# Substitutions in a nanobody against L-dopachrome isomerase

The surface covered by this binder is a glutamate-rich helix, together with nearby loops, on L-dopachrome isomerase from Panagrolaimidae. The binder is a nanobody of 121 residues, with three variable loops, CDR1 to CDR3, on a supporting framework. All structures and outcomes here are computer predictions rather than measurements, and real binding may differ.

Target sequence: MPVVVFSTDRQLPKEFDQKFVEFLGKTLNKPPENIFVKINDNQRLTLGGTQSPQGTAILEIKAVGIFNPVSNAEFSQKISEHLSEEIQIPPQRILIEFIDLNPSFVGKAGTTIEKLLSRQ

Starting nanobody: EVQLVESGGGTVQPGGSLRLSCEVSGTTLKIIYMGWDRQAPGKQRELVATINVKGVTNYADSVKGRFAISRDKDKNTVYLEMNNLKPEDTAVYYCDVLLLDDPRGEFIESWGQGTQVTVSS

Co-folded model of the target and the binder:
Amino acid sequence: MPVVVFSTDRQLPKEFDQKFVEFLGKTLNKPPENIFVKINDNQRLTLGGTQSPQGTAILEIKAVGIFNPVSNAEFSQKISEHLSEEIQIPPQRILIEFIDLNPSFVGKAGTTIEKLLSRQ
Amino acid sequence: EVQLVESGGGTVQPGGSLRLSCEVSGTTLKIIYMGWDRQAPGKQRELVATINVKGVTNYADSVKGRFAISRDKDKNTVYLEMNNLKPEDTAVYYCDVLLLDDPRGEFIESWGQGTQVTVSS
């Protein structure tokens, strides 16, 4: 159950959302229908106090049990490549936070992810 | 070594047109996008336009509707058609490219030496 918050100062076309979810599903190896995505475009973002017309992006990717140093490096490369290719944001202005979630601290469907995963 | 060679700069009167070109060679790395920046004397370098491999473009507001970026579909060549040029467009124009060295996980951004565009009466 990944939760992704994507913030950028660029204006995104509406078709971006579907392509992004499909990309995330393939990259994270998760069903796209189980990925929660919040997209904040047209935001005021700076890096070191500066803005760039090429753009800036900050991603928070929250998930249970898929993050480790090796996979995170691969995720960072693939996500940065996708964003640079699709909307031409330079990788140096893309920051990704990988946040490992404790399944007992994530609520869904009126219960926790831990309880959903542990049923018999 | 990646090589970026700009051409097509020059001096024109206000309202004139120029076409810049840039050839990217000397690399087998994946090209992610190509584009143009410019720098006027005493000013910071600014984005002009970018284009990805699928032909999706991005323009600075100051040139939108006057400049058109395009690429040769079969080559690593990018063009900038500049129309209705104004004195404010006077700058050194730099071609740029974003490359990916996939095996190493490294992104490489490279610029050419630049070509001068001067708009004066």

Residues are numbered sequentially along each chain, not by an antibody scheme. Substitutions are always in the nanobody, and each mutant is built from and compared with the working design, the best one so far.

## 1. What does Gly105 to Lys do in CDR3?

This substitution is predicted to be deleterious. Gly105 only grazes the target's Gln77, yet with lysine in its place the nanobody has no reliable modelled position on the target. So slight an original contact does not explain the setback. The starting sequence remains the working design.

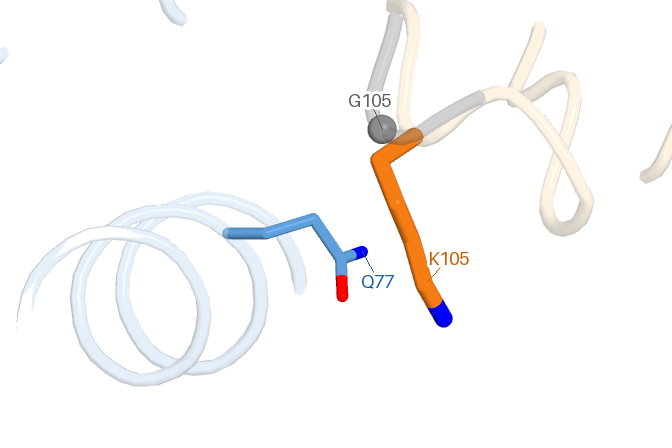
Gly105 to Lys beside the target's Gln77, with the old side chain gray, the new one orange and target residues blue, as in all close-ups. These views use one predicted model apiece and draw its polar contacts as dashes; the text goes by what most predictions agree on, which may be fewer bonds.

## 2. How does Lys54 to Glu fare in CDR2?

The charge reversal is predicted to be strongly deleterious. Lys54 forms a salt bridge with the target's Glu86, while lying near the like charge of the target's Lys19. Glutamate could in principle suit Lys19, but it would give up the bridge and face Glu86 with another negative charge. That repulsion may be why no convincing complex emerges, and Lys54 stays.

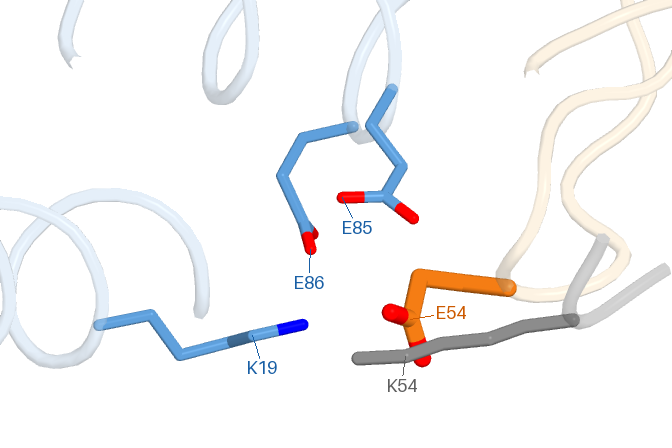
Lys54 to Glu, overlaid on the earlier pose, with the target's Lys19, Glu85 and Glu86.

## 3. What follows from Tyr33 to Glu in CDR1?

A strongly deleterious effect is predicted. Tyr33 rests against the target's Ser84 and Gln88, whereas the mutant's placement is uncertain. Glutamate probably cannot replace the ring's broad packing surface, and it brings negative charge to an already acidic region. The tyrosine is retained.

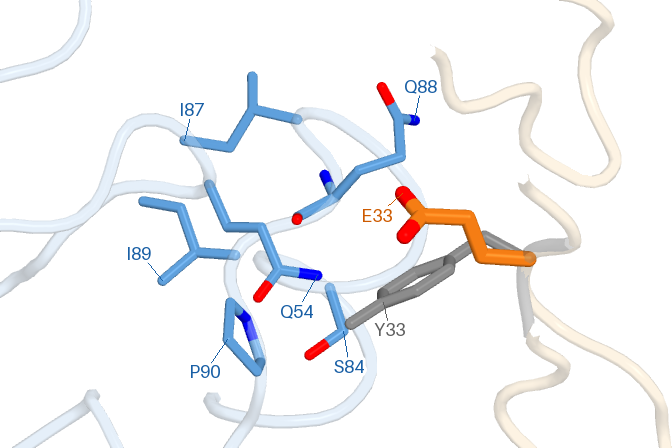
Tyr33 to Glu, overlaid on the earlier pose, with target residues including Ser84 and Gln88.

## 4. What is the effect of Asp102 to Ser in CDR3?

Serine here is predicted to be beneficial. Like aspartate, it hydrogen-bonds to the target's Gln77 through both backbone and side chain, and the nanobody's Gly105 now adds a backbone hydrogen bond to the same glutamine. A plausible reading is that serine does the same polar job without carrying a negative charge toward the acidic helix. This mutant becomes the working design.

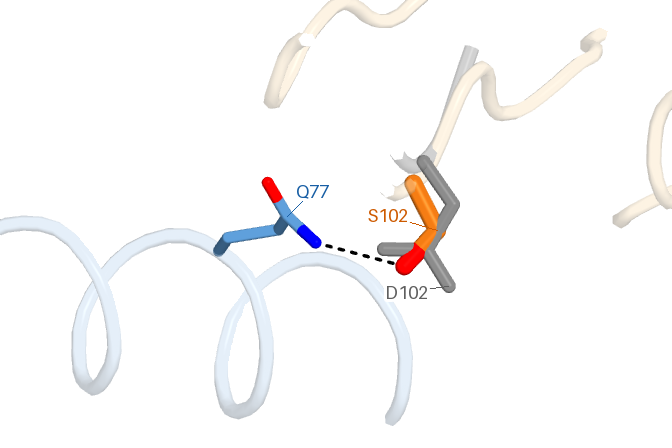
Asp102 to Ser beside the target's Gln77.

## 5. What happens with Asn52 to Asp in CDR2?

Though similar in shape, the replacement is predicted to be strongly deleterious. Asn52 hydrogen-bonds to the backbone of the target's Glu85 and lies against its Gln88; with aspartate, no dependable binding arrangement is found. An amide can donate a hydrogen bond to a backbone carbonyl, while a carboxylate cannot. Losing that donor and adding charge near the target's glutamates could both contribute, and Asn52 is kept.

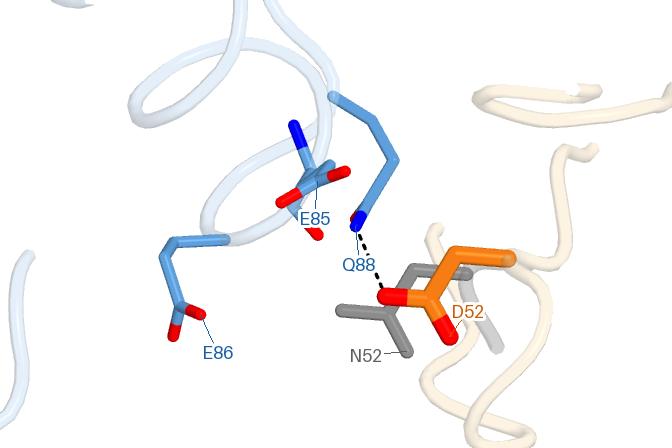
Asn52 to Asp with the target's Glu85, Glu86 and Gln88.

## 6. What do Ile32 to Leu, Lys54 to Tyr and Val56 to Asn do together?

The combination is predicted to be beneficial. In CDR1, Ile32 touches the target's Ser84 and Glu85, while Leu32 touches Glu81 and Glu85. In CDR2, Tyr54 lies against the target's Glu85, giving up lysine's salt bridge to Glu86 but also its unfavorable closeness to Lys19. Asn56, like the valine before it, only brushes the target's Glu86 and Gln88.

Elsewhere, the target's Gln77 loses its packing with Leu100 and its hydrogen bond from Gly105. Better packing along the carbon portions of the glutamate side chains may outweigh these losses, but no single substitution can be credited. All three enter the working design.

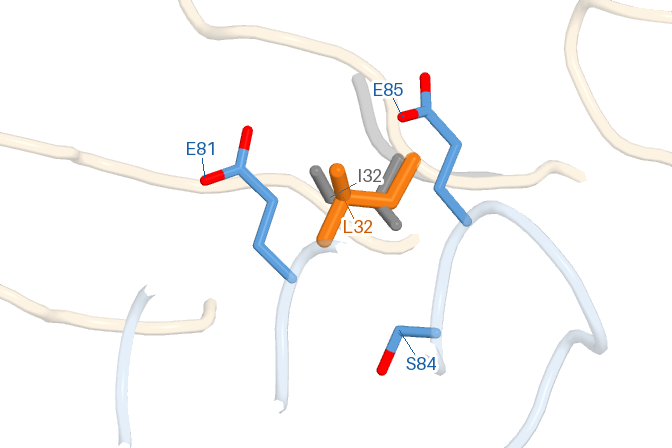
Ile32 to Leu with the target's Glu81, Ser84 and Glu85.

## 7. How do Leu32 to Phe, Tyr33 to Arg and Tyr54 to Phe fare as a set?

Together they are predicted to be strongly deleterious. Beforehand, Leu32 meets the target's Glu81 and Glu85, Tyr33 its Ser84 and Gln88, and Tyr54 its Glu85. Afterward, the nanobody cannot be placed with confidence.

Phe32 may be too bulky, Arg33 removes an aromatic ring, and Phe54 lacks a hydroxyl, so the cause cannot be isolated. Both mutants that replace Tyr33 with a charged residue do poorly, which hints that the ring matters. None of the three is carried forward.

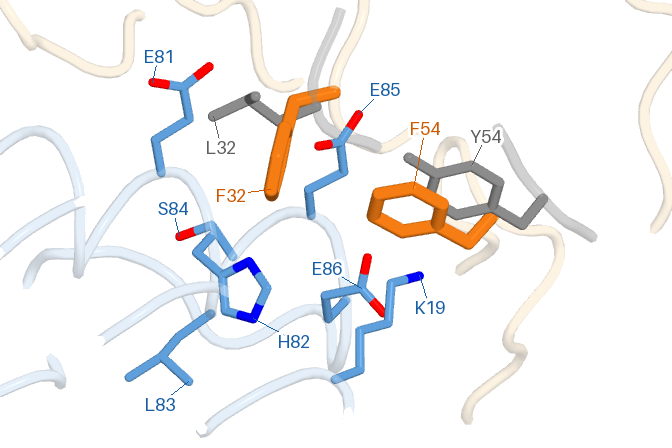
Tyr54 to Phe and Leu32 to Phe, overlaid on the earlier pose, with target residues including Lys19, Glu81, Glu85 and Glu86.

## 8. What does Asn52 to Leu do in CDR2?

The prediction is strongly deleterious. In the working design, Asn52 hydrogen-bonds to the target backbone at both Glu85 and Glu86 and contacts Gln88. Leucine is of similar size but cannot make these bonds, and the mutant has no well-defined pose. Since charged aspartate and neutral leucine both fare badly, the amide's ability to donate hydrogen bonds is the likely requirement. Asparagine stays.

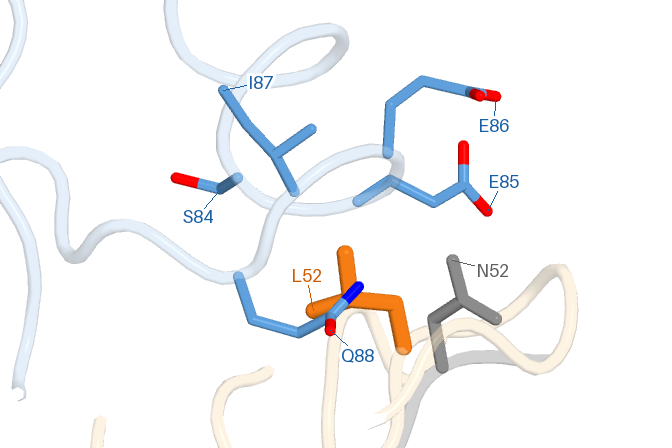
Asn52 to Leu, overlaid on the earlier pose, with the target's Ser84 through Gln88.

## 9. What comes of Leu32 to Ala in CDR1?

Shortening this side chain is predicted to be strongly deleterious. Leucine covers the target's Glu81 and Glu85, while alanine touches Ser84 and Glu85. The nanobody also loses the salt bridge from Lys30 to Glu81, the packing of Tyr54 on Glu85 and the side-chain hydrogen bond from Ser102 to Gln77.

New contacts, from Leu100 to the target's Glu85 and a hydrogen bond from Ser102 to its Glu81, do not compensate. Leucine's bulk appears to help seat its neighbors along the helix, and it is retained.

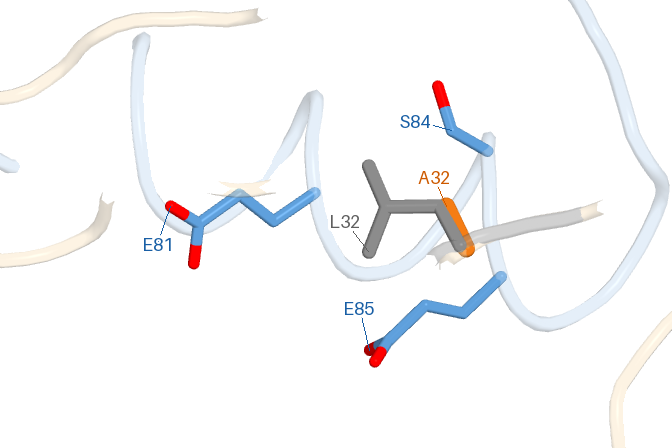
Leu32 to Ala with the target's Glu81, Ser84 and Glu85.

## 10. What is the effect of Leu98 to Phe in CDR3?

This change is predicted to be neutral. Leucine contacts the target's Pro91, and the larger ring reaches Pro90 as well. However, Leu32 loses the target's Glu81, framework Leu47 loses Gln54, and Asn58 loses its hydrogen bond to the backbone of Pro53. The local gain seems to be offset elsewhere, so the working design keeps Leu98.

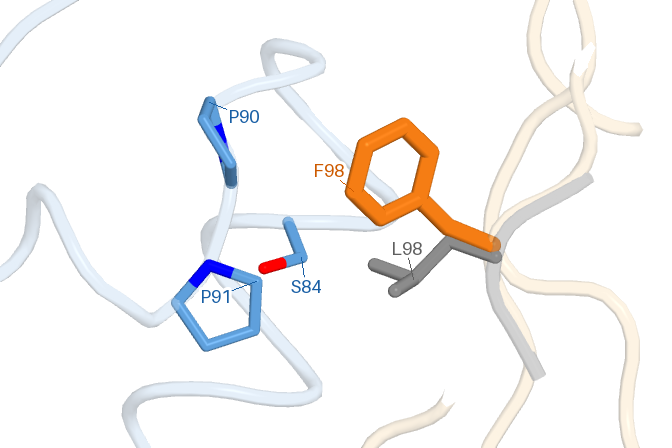
Leu98 to Phe with the target's Ser84, Pro90 and Pro91.

## 11. How does Asn58 to Tyr fare in CDR2?

A beneficial effect is predicted. Asn58 hydrogen-bonds to the backbone of the target's Pro53. Tyrosine instead lies against the target's Arg10, Ile87 and Gln88 and hydrogen-bonds to the backbone of Gln11. Its ring and hydroxyl offer both packing and a polar anchor across two target segments, which probably outweighs the loss of Ser102's side-chain bond to Gln77. Tyr58 joins the working design.

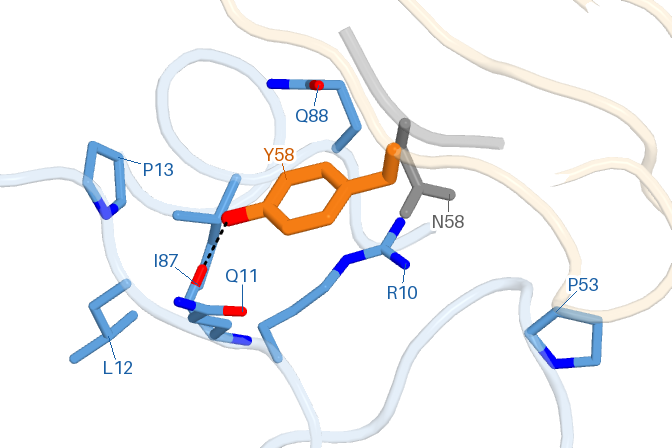
Asn58 to Tyr with target residues including Arg10, Gln11, Pro53, Ile87 and Gln88.

## 12. What follows from Glu109 to Arg in CDR3?

This substitution is predicted to be strongly deleterious. Glu109 has no consistent contact with the target, whereas arginine hydrogen-bonds to its Gln54, and the nanobody's Phe107 gains packing on Gln77. These contacts do not explain the result, and they show that adding interactions need not improve a design. Glu109 remains.

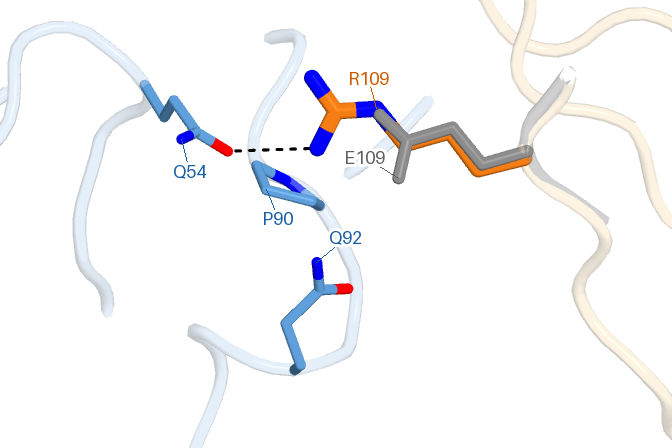
Glu109 to Arg with the target's Gln54, Pro90 and Gln92.

## 13. What happens with Leu100 to Ala in CDR3?

The smaller residue is predicted to be neutral. Both side chains touch the target's Glu81, and in the mutant Ser102 gains a hydrogen bond to that glutamate. Bulk appears to matter much less here than at nanobody position 32. With no clear gain, Leu100 is kept.

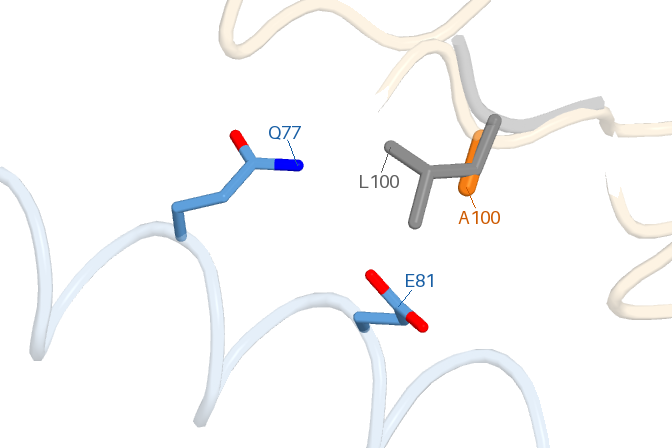
Leu100 to Ala with the target's Gln77 and Glu81.

## 14. What does Thr28 to Ser do in CDR1?

The predicted effect is neutral. Neither residue makes a lasting contact with the target, so removing a methyl group probably leaves the interface undisturbed. The working design keeps Thr28.

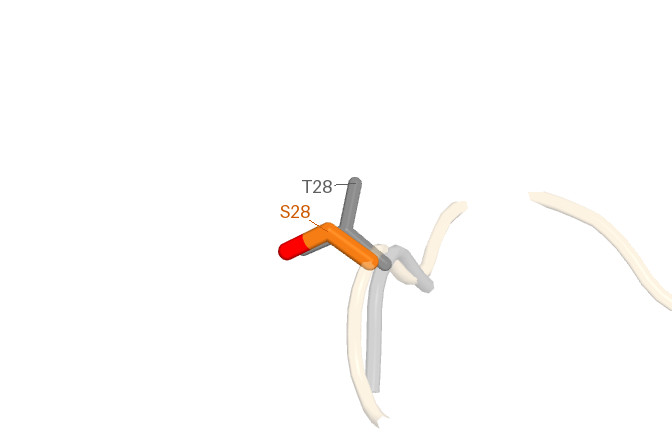
Thr28 to Ser, with no target residue near enough to be drawn.

## 15. What does Gly105 to Lys do in the current working design?

This time the substitution is predicted to be neutral. Glycine only skims the target's Gln77, while lysine packs against it, but Ser102 loses its backbone hydrogen bond to that residue. The two changes may roughly cancel, and Gly105 stays. The same substitution is deleterious in the starting sequence, which suggests that its effect depends on the rest of the nanobody.

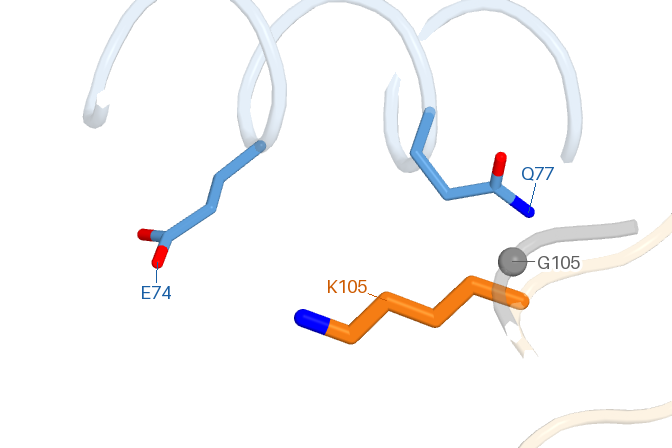
Gly105 to Lys with the target's Glu74 and Gln77.

## The resulting design and what the target favors

The best design is mutant 11, which carries Ile32 to Leu, Lys54 to Tyr, Val56 to Asn, Asn58 to Tyr and Asp102 to Ser. It is predicted to be far better than the starting nanobody, and its interface is modelled with confidence.

Final nanobody: EVQLVESGGGTVQPGGSLRLSCEVSGTTLKILYMGWDRQAPGKQRELVATINVYGNTYYADSVKGRFAISRDKDKNTVYLEMNNLKPEDTAVYYCDVLLLDSPRGEFIESWGQGTQVTVSS

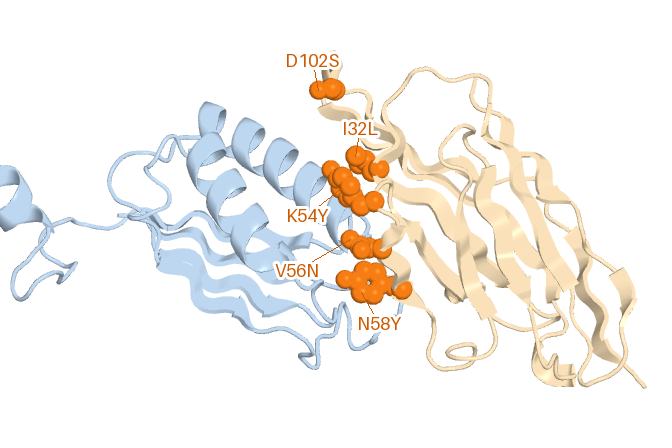
The final complex, with the target pale blue, the nanobody pale orange and side chains that differ from the start as orange spheres.

Along the target's acidic helix, the predictions favor a hydrogen-bond donor surrounded by side chains large enough to pack. Nanobody position 52 is best served by asparagine, which binds the target backbone at Glu85 and Glu86. Position 32 suits a medium-sized aliphatic residue such as leucine over the target's Glu81 and Glu85, and position 33 suits tyrosine against Ser84 and Gln88. Tyr54 covers the target's Glu85 and Glu86, though its benefit is seen only in combination. Lys30 pairs with the target's Glu81 and Glu85, but its importance is untested.

Around this core, the predictions favor tyrosine at nanobody position 58, reaching the target's Arg10, Gln11, Ile87 and Gln88, and a small, uncharged polar residue at 102 beside Gln77. The target's Pro91 is covered by the nanobody's Phe107 and by position 98, where leucine and phenylalanine do about equally well. Positions 28 and 100 tolerate the smaller residues tried.

The predictions argue against acidic residues at nanobody positions 33, 52 and 54, against losing the amide at 52, and against shrinking 32 to alanine. Nor do they favor simply adding positive charge to match this acidic surface: lysine at 105 is neutral at best, and arginine at 109 is strongly deleterious.